# Side-chain lessons from a nanobody against a RelE/StbE toxin

The target was a bacterial RelE/StbE replicon stabilization toxin.

Target sequence: MSYELAFLDEALKEWRKLDSTMRDQFKAKLAERLENPNIPSARLHGAKERYKIKLRSAGYRLVYEVRDLELLVLVVAVGKRERNEIYKTAARRKAD

Starting nanobody, numbered sequentially along the chain: EVQLVESGGGLVQAGGSLRLSCVASGIGSVRYEMAWYRQPPGNERDWVATIKVRITYYADSVKGRFTVSRDNAKNTLYLQMNSLEPEDTATYYCWDELDEIWGQGTLVTVSS

Folding the sequences together gives this model.
């Protein structure tokens, strides 16, 4: 079952600040997740329907929310994992 | 490295049809907003059509004649062009909104 991809406006701004190497790495992982986005090991603690993608060598994270009824993966935040700030930022962002 | 490669252009008689393709190569699997633009000879590049999620949008000049679609499994964006007019003569480009990448273009010539 194939999901579509969308970005919150703030997340798109963060995405466009990434260099092309990092965008390519995230795109490769997103392509895999769009086929099966509800991966339990990637789920954010205490957050229903929100998951993470890690670029461990670079310390970057991407947080997305899954909307199964719409078959949609919504990117909520993209950034470095500095003292979990990316996860706090994502938690403040309301998904419409 | 991500590239967009258009194909399907050519010479066609007025009233005819063509289907353009845009294949994303490299690691580009794009299910984000994609668009078609066209540049008539000696003119500026104009917006033609956009597909975002499952919603399509069209310039007034092509509404009802052109259809944008995509096949995510083939990483390909399409533009079906029907009832072509000489004014549709242009180089057609696809556009990846996420990474802001243009294709190289494919020429469509519509003769009367």
């Amino acid at each position: 079952m194939s999901y579509e991809l969308a970005f919150l406006d703030e997340a798109l701004k963060e995405w466009r600040k990434l260099d092309s190497t990092m965008r390519d790495q995230f795109k490769a992982k997103l392509a895999e997740r769009l086929e099966n986005p509800n991966i339990p090991s990637a789920r954010l603690h205490g957050a229903k329907e929100r998951y993470k993608i890690k670029l461990r060598s670079a310390g970057y994270r991407l947080v997305y929310e899954v909307r199964d009824l719409e078959l949609l993966v919504l990117v909520v935040a993209v950034g470095k994992r500095e003292r979990n700030e990316i996860y706090k930022t994502a938690a403040r962002r309301k998904a419409d | 490295e991500v590239q967009l490669v258009e194909s399907g252009g050519g010479l066609v008689q007025a009233g005819g049809s063509l289907r353009l393709s845009c294949v994303a190569s490299g690691i580009g699997s794009v299910r984000y907003e994609m668009a078609w633009y066209r540049q008539p000879p000696g003119n500026e590049r104009d917006w033609v059509a956009t597909i975002k999620v499952r919603i399509t949008y069209y310039a007034d000049s092509v509404k009802g004649r052109f259809t944008v679609s995509r096949d995510n499994a083939k990483n390909t964006l399409y533009l079906q062009m029907n009832s072509l007019e000489p004014e549709d003569t242009a180089t057609y480009y696809c556009w990846d909104e996420l990474d802001e990448i243009w294709g190289q273009g494919t020429l469509v010539t519509v003769s009367s």

All structures and binding changes described here are computational predictions, not experimental observations.

## 1. Y32M, R54W and E100Y

With Y32M, R54W and E100Y together, the nanobody was predicted to bind worse than the starting design, which remained the incumbent. Binder Y32 (CDR1) had rested on target strand residues A6 and F7, R54 (CDR2) had hydrogen-bonded to the backbone of target E70 and L71, and E100 (CDR3) had lain against target R16. The mutant could not be placed reliably, and no single substitution could be blamed.

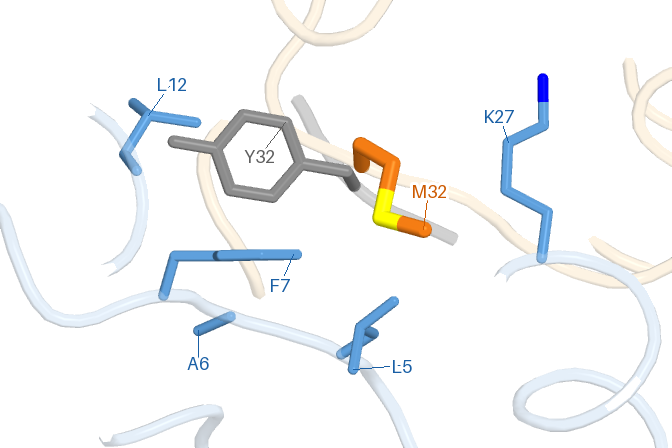
Y32M near target A6 and F7, with the old side chain gray, the new one orange and target residues blue. Each close-up shows one of several predicted models, with close polar atoms joined by dashes; the description keeps to bonds found in a majority of the models.

## 2. E100Q

E100Q alone improved the modelled interface and became the incumbent. Glutamine, similar in size to glutamate but neutral, still lay against target R16, so that contact apparently needed no negative charge. Elsewhere, binder V30 reached target K27 and the binder L98 backbone hydrogen-bonded to R16, while binder D99 lost its salt bridge to target R23.

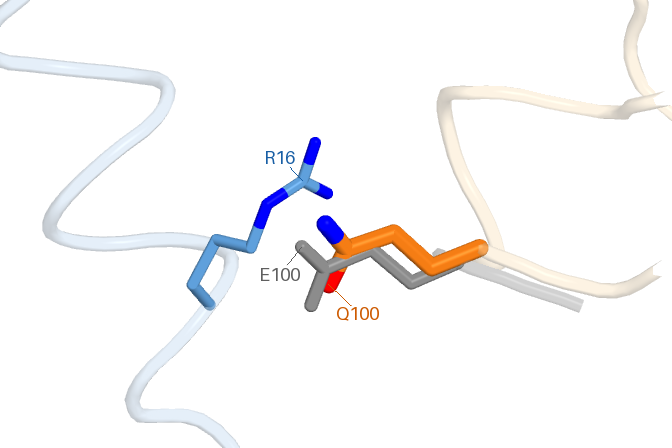
E100Q beside target R16.

## 3. D99N

The D99N mutant was predicted to bind worse and was discarded. In CDR3, aspartate had formed a salt bridge with target K27, whereas asparagine offered a hydrogen bond. Since the two side chains have nearly the same shape, the missing charge was the likely cause.

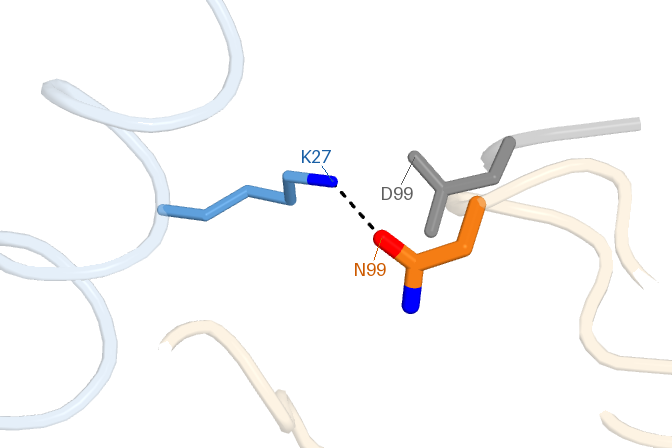
D99N beside target K27.

## 4. D99W

With D99W, the modelled interface deteriorated sharply, and the incumbent stayed. No dependable arrangement of the complex emerged. Tryptophan cannot form a salt bridge with target K27, and its bulk may have compounded that loss.

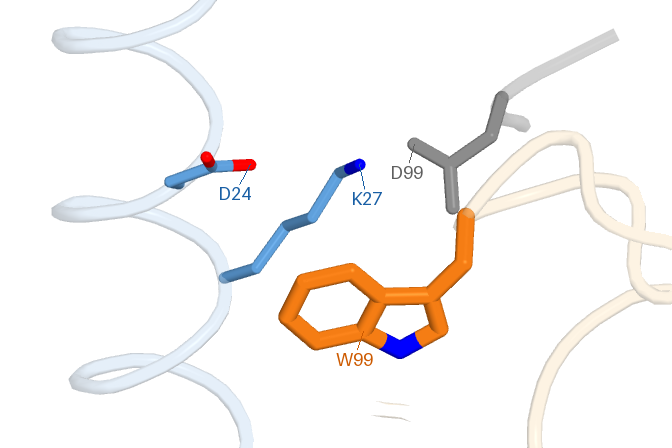
D99W near target D24 and K27.

## 5. S29E, L98R and D99E

Combining S29E, L98R and D99E gave a mutant predicted to bind far worse, with no trustworthy placement, so it was dropped. Binder S29 had only grazed target A31, but L98 had nestled against target F7, W15 and K27. Arginine plausibly suited that aromatic patch beside a lysine poorly. Glutamate kept the charge at binder position 99, though the effect of its extra length could not be separated out.

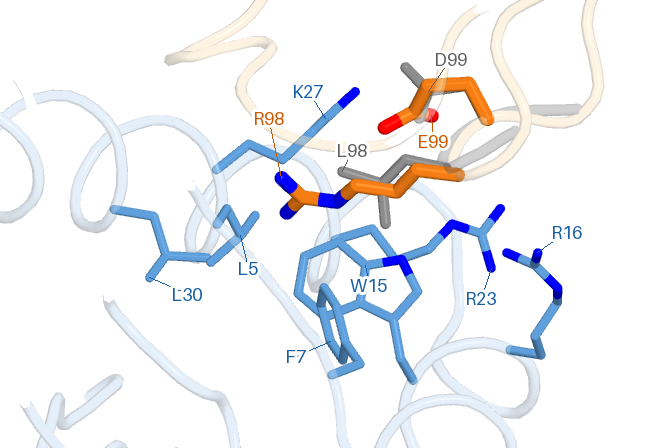
L98R and D99E, laid onto the earlier design's pose, near target F7, W15 and K27.

## 6. R31S, Y32I and D99Y

The mutant carrying R31S, Y32I and D99Y was predicted to bind much worse and was rejected. Its position on the target was uncertain. Binder R31 had merely brushed target L5, but the Y32 ring had covered target L5, A6 and F7, and D99 had paired with target K27. Losing either the ring or the charge could have contributed.

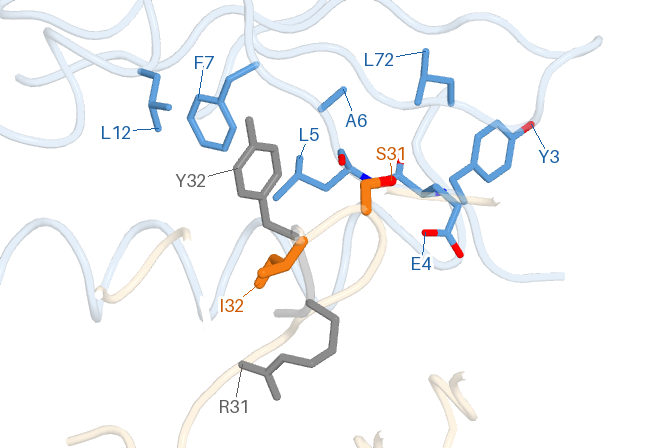
Y32I and R31S, laid onto the earlier design's pose, near target L5, A6 and F7.

## 7. G28L

G28L was predicted to bind better and joined E100Q in the incumbent. The CDR1 glycine had scarcely met the target, whereas leucine settled against target helix residues K27, L30 and A31. Covering this largely nonpolar surface probably explained the gain, even though binder V30 gave up its contacts with target L5, K27 and L30.

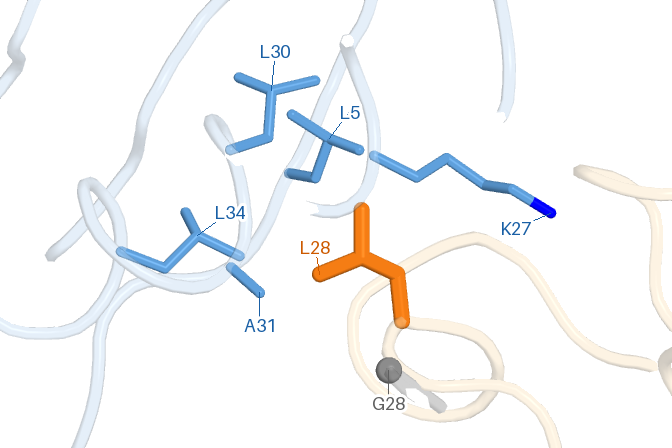
G28L near target K27, L30 and A31, with the old binder laid onto the new pose.

## 8. D99S

D99S caused a large deterioration in the modelled interface and was not kept. Serine hydrogen-bonded to target K27 in place of the salt bridge, and binder Y32 and R54 also lost some contacts. As with asparagine, a neutral polar group seemed a poor replacement for the charge.

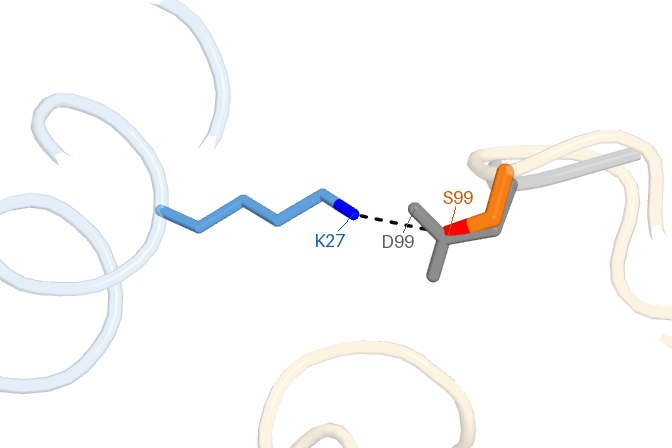
D99S beside target K27.

## 9. R54L, E97D and L98A

Together, R54L, E97D and L98A were predicted to make binding far worse, leaving the incumbent unchanged and the complex poorly defined. Leucine could not reproduce the side-chain hydrogen bonds from binder R54 to the target backbone. Aspartate shortened binder E97, the salt-bridge partner of target R16, and alanine removed most of the side chain that had covered target F7 and W15. Their separate costs were unknown.

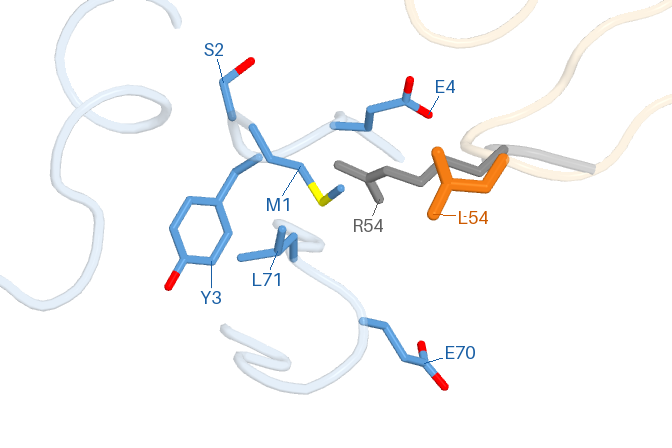
R54L, laid onto the earlier design's pose, near target E4, E70 and L71.

## 10. V30I, Y32F and R54L

The modelled interface improved with V30I, Y32F and R54L, and all three entered the incumbent. Binder position 30 had no persistent target contact before or after. Binder F32, lacking tyrosine's hydroxyl, kept target L5, A6 and F7 and added L12, a suitably hydrophobic setting. Binder L54 retained only a contact with target E4, so arginine's hydrogen bonds were apparently dispensable here. No substitution could be credited individually.

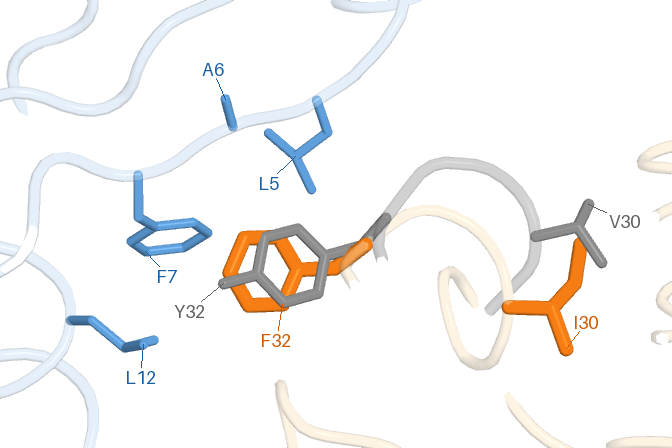
Y32F and V30I, with target L5, A6, F7 and L12.

## 11. I27E, E97D and Q100D

A mutant with I27E, E97D and Q100D was predicted to bind far worse and was set aside. It found no convincing binding position. Binder I27 had leaned on target K27 and A28, while E97 and Q100 had both engaged target R16. Acidic groups near basic residues evidently guaranteed nothing, perhaps because reach and nonpolar contact also mattered.

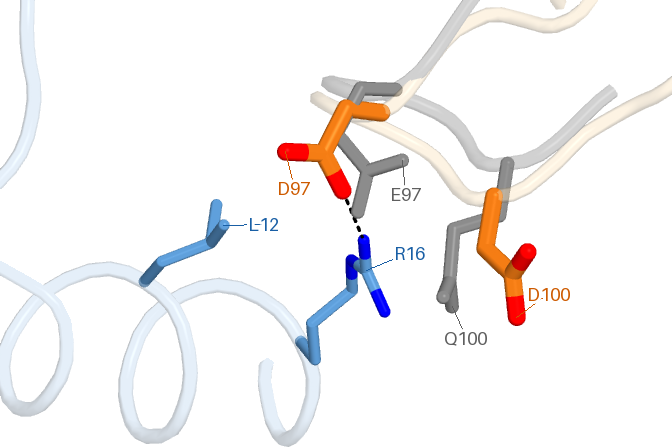
E97D and Q100D near target L12 and R16.

## 12. V53G

On its own, V53G made the modelled interface deteriorate, so the incumbent kept valine. That CDR2 side chain had rested against target E4 and L72. Glycine hardly reached E4, and binder L54 lost its contact there too. The reduced packing probably accounted for the decline.

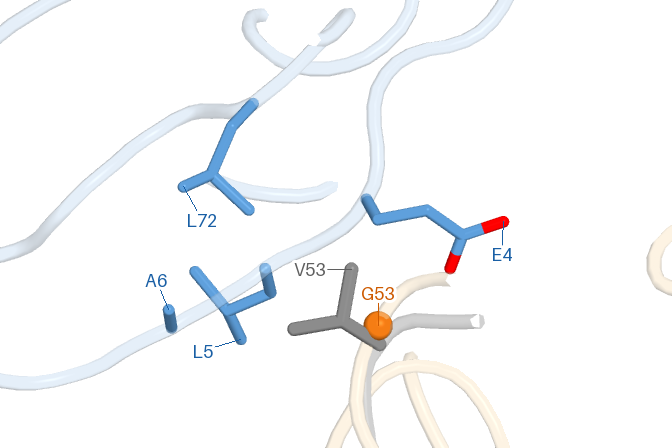
V53G near target E4 and L72.

## 13. L54F, L98T and D99H

Predicted binding became much worse with L54F, L98T and D99H, and none was retained. The mutant's placement was unreliable. Phenylalanine enlarged the binder residue beside target E4, threonine offered less hydrophobic surface to target F7 and W15, and histidine removed the negative charge facing target K27. The last change echoed earlier losses, though it was not isolated here.

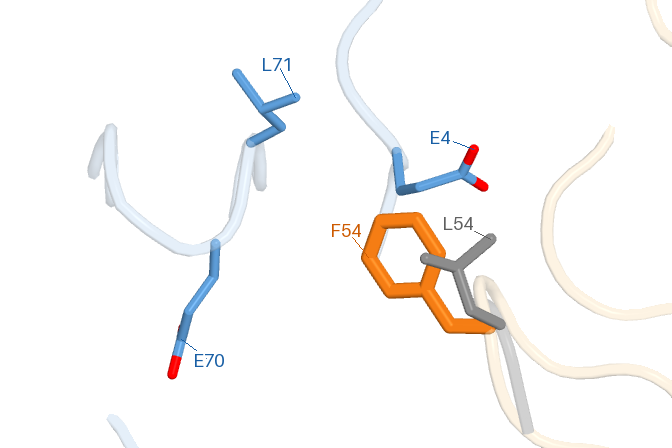
L54F, laid onto the earlier design's pose, near target E4, E70 and L71.

## 14. R31T, F32L and V53T

With R31T, F32L and V53T, the modelled interface deteriorated greatly and no credible complex resulted, so the incumbent stood. Binder R31 had hydrogen-bonded to target S2 and the Y3 backbone, and V53 had touched target E4 and L72. Leucine may have covered target L5, A6, F7 and L12 less well than the flat F32 ring, but the substitutions were confounded.

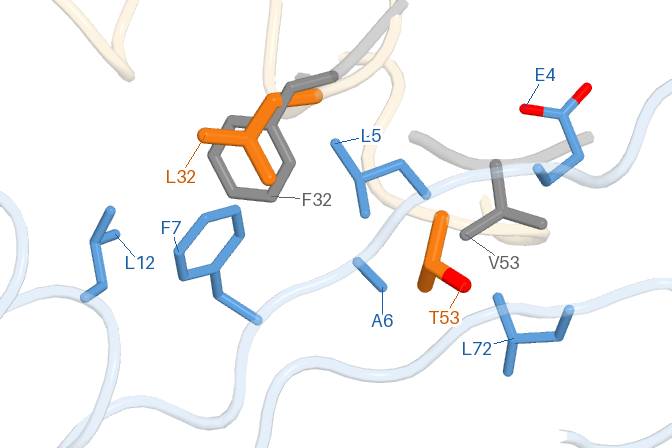
F32L and V53T near target E4, A6, F7 and L72.

## 15. S29F, R31P and V53G

The mutant combining S29F, R31P and V53G was predicted to bind better and took over as incumbent. Binder F29 and G53 made no lasting target contact, and P31 only skimmed target L5, giving up arginine's hydrogen bonds. The nanobody shifted, however: its L28 now lay on target D24 and A28 and made a backbone hydrogen bond to K27.

The substituted residues' own contacts did not explain the gain, although proline's rigidity may have reshaped CDR1. V53G had been unfavorable alone, so its effect was either outweighed or altered in this setting.

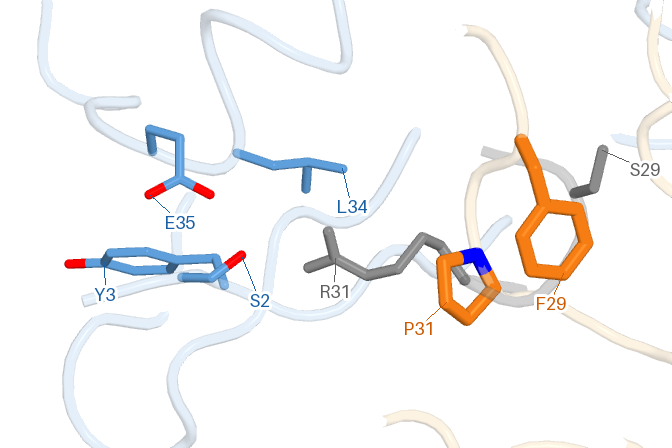
R31P and S29F, with target S2, Y3, L34 and E35.

## 16. I30V

Reverting with I30V gave a mutant predicted to bind worse, and isoleucine was kept. In the shifted complex, binder I30 sat against target L5, K27, A31 and L34. Valine, one carbon smaller, only grazed them, suggesting that the extra bulk filled the space between strand and helix.

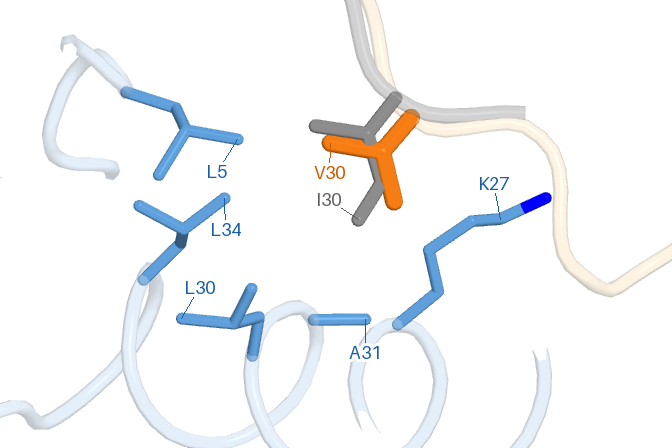
I30V among target L5, K27, A31 and L34.

## What this target wants from a binder

The best design overall was mutant 15, carrying G28L, S29F, V30I, R31P, Y32F, V53G, R54L and E100Q. It was predicted to bind far better than the start, with a confidently modelled interface.

Final nanobody: EVQLVESGGGLVQAGGSLRLSCVASGILFIPFEMAWYRQPPGNERDWVATIKGLITYYADSVKGRFTVSRDNAKNTLYLQMNSLEPEDTATYYCWDELDQIWGQGTLVTVSS

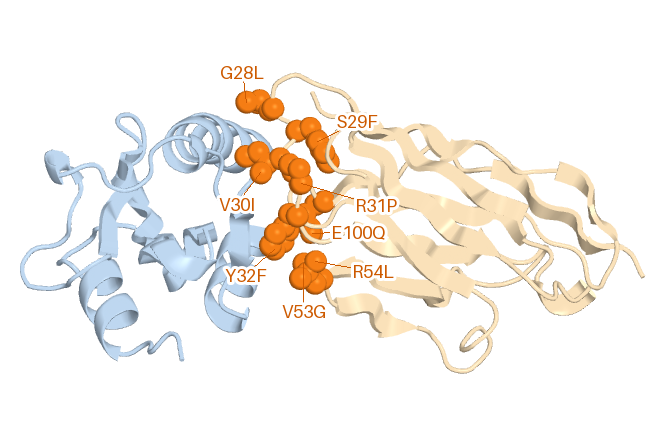
The whole final complex, with the target pale blue, the binder pale orange and side chains that differ from the start as orange spheres.

The predictions favored an interface carried by CDR1 and CDR3, with ample hydrophobic side chains. These were binder L28 against target D24 and A28, I30 between strand and helix, F32 over target L5, A6, F7 and L12, and L98 against target F7 and W15. Single substitutions supported positions 28 and 30, while the case for an aromatic ring at 32 and leucine at 98 rested on contacts and combined mutants.

Among polar residues, the predictions most clearly favored binder D99 paired with target K27, despite the like charge of nearby target D24. They preferred neutral glutamine to glutamate at binder position 100. Binder E97 kept its salt bridge to target R16, although it was never varied alone.

The changes to avoid, by these predictions, were neutralizing position 99 and shrinking position 30 in the final arrangement. Mutants that replaced L98, shortened E97 or removed the ring at 32 also fared poorly, always alongside other substitutions.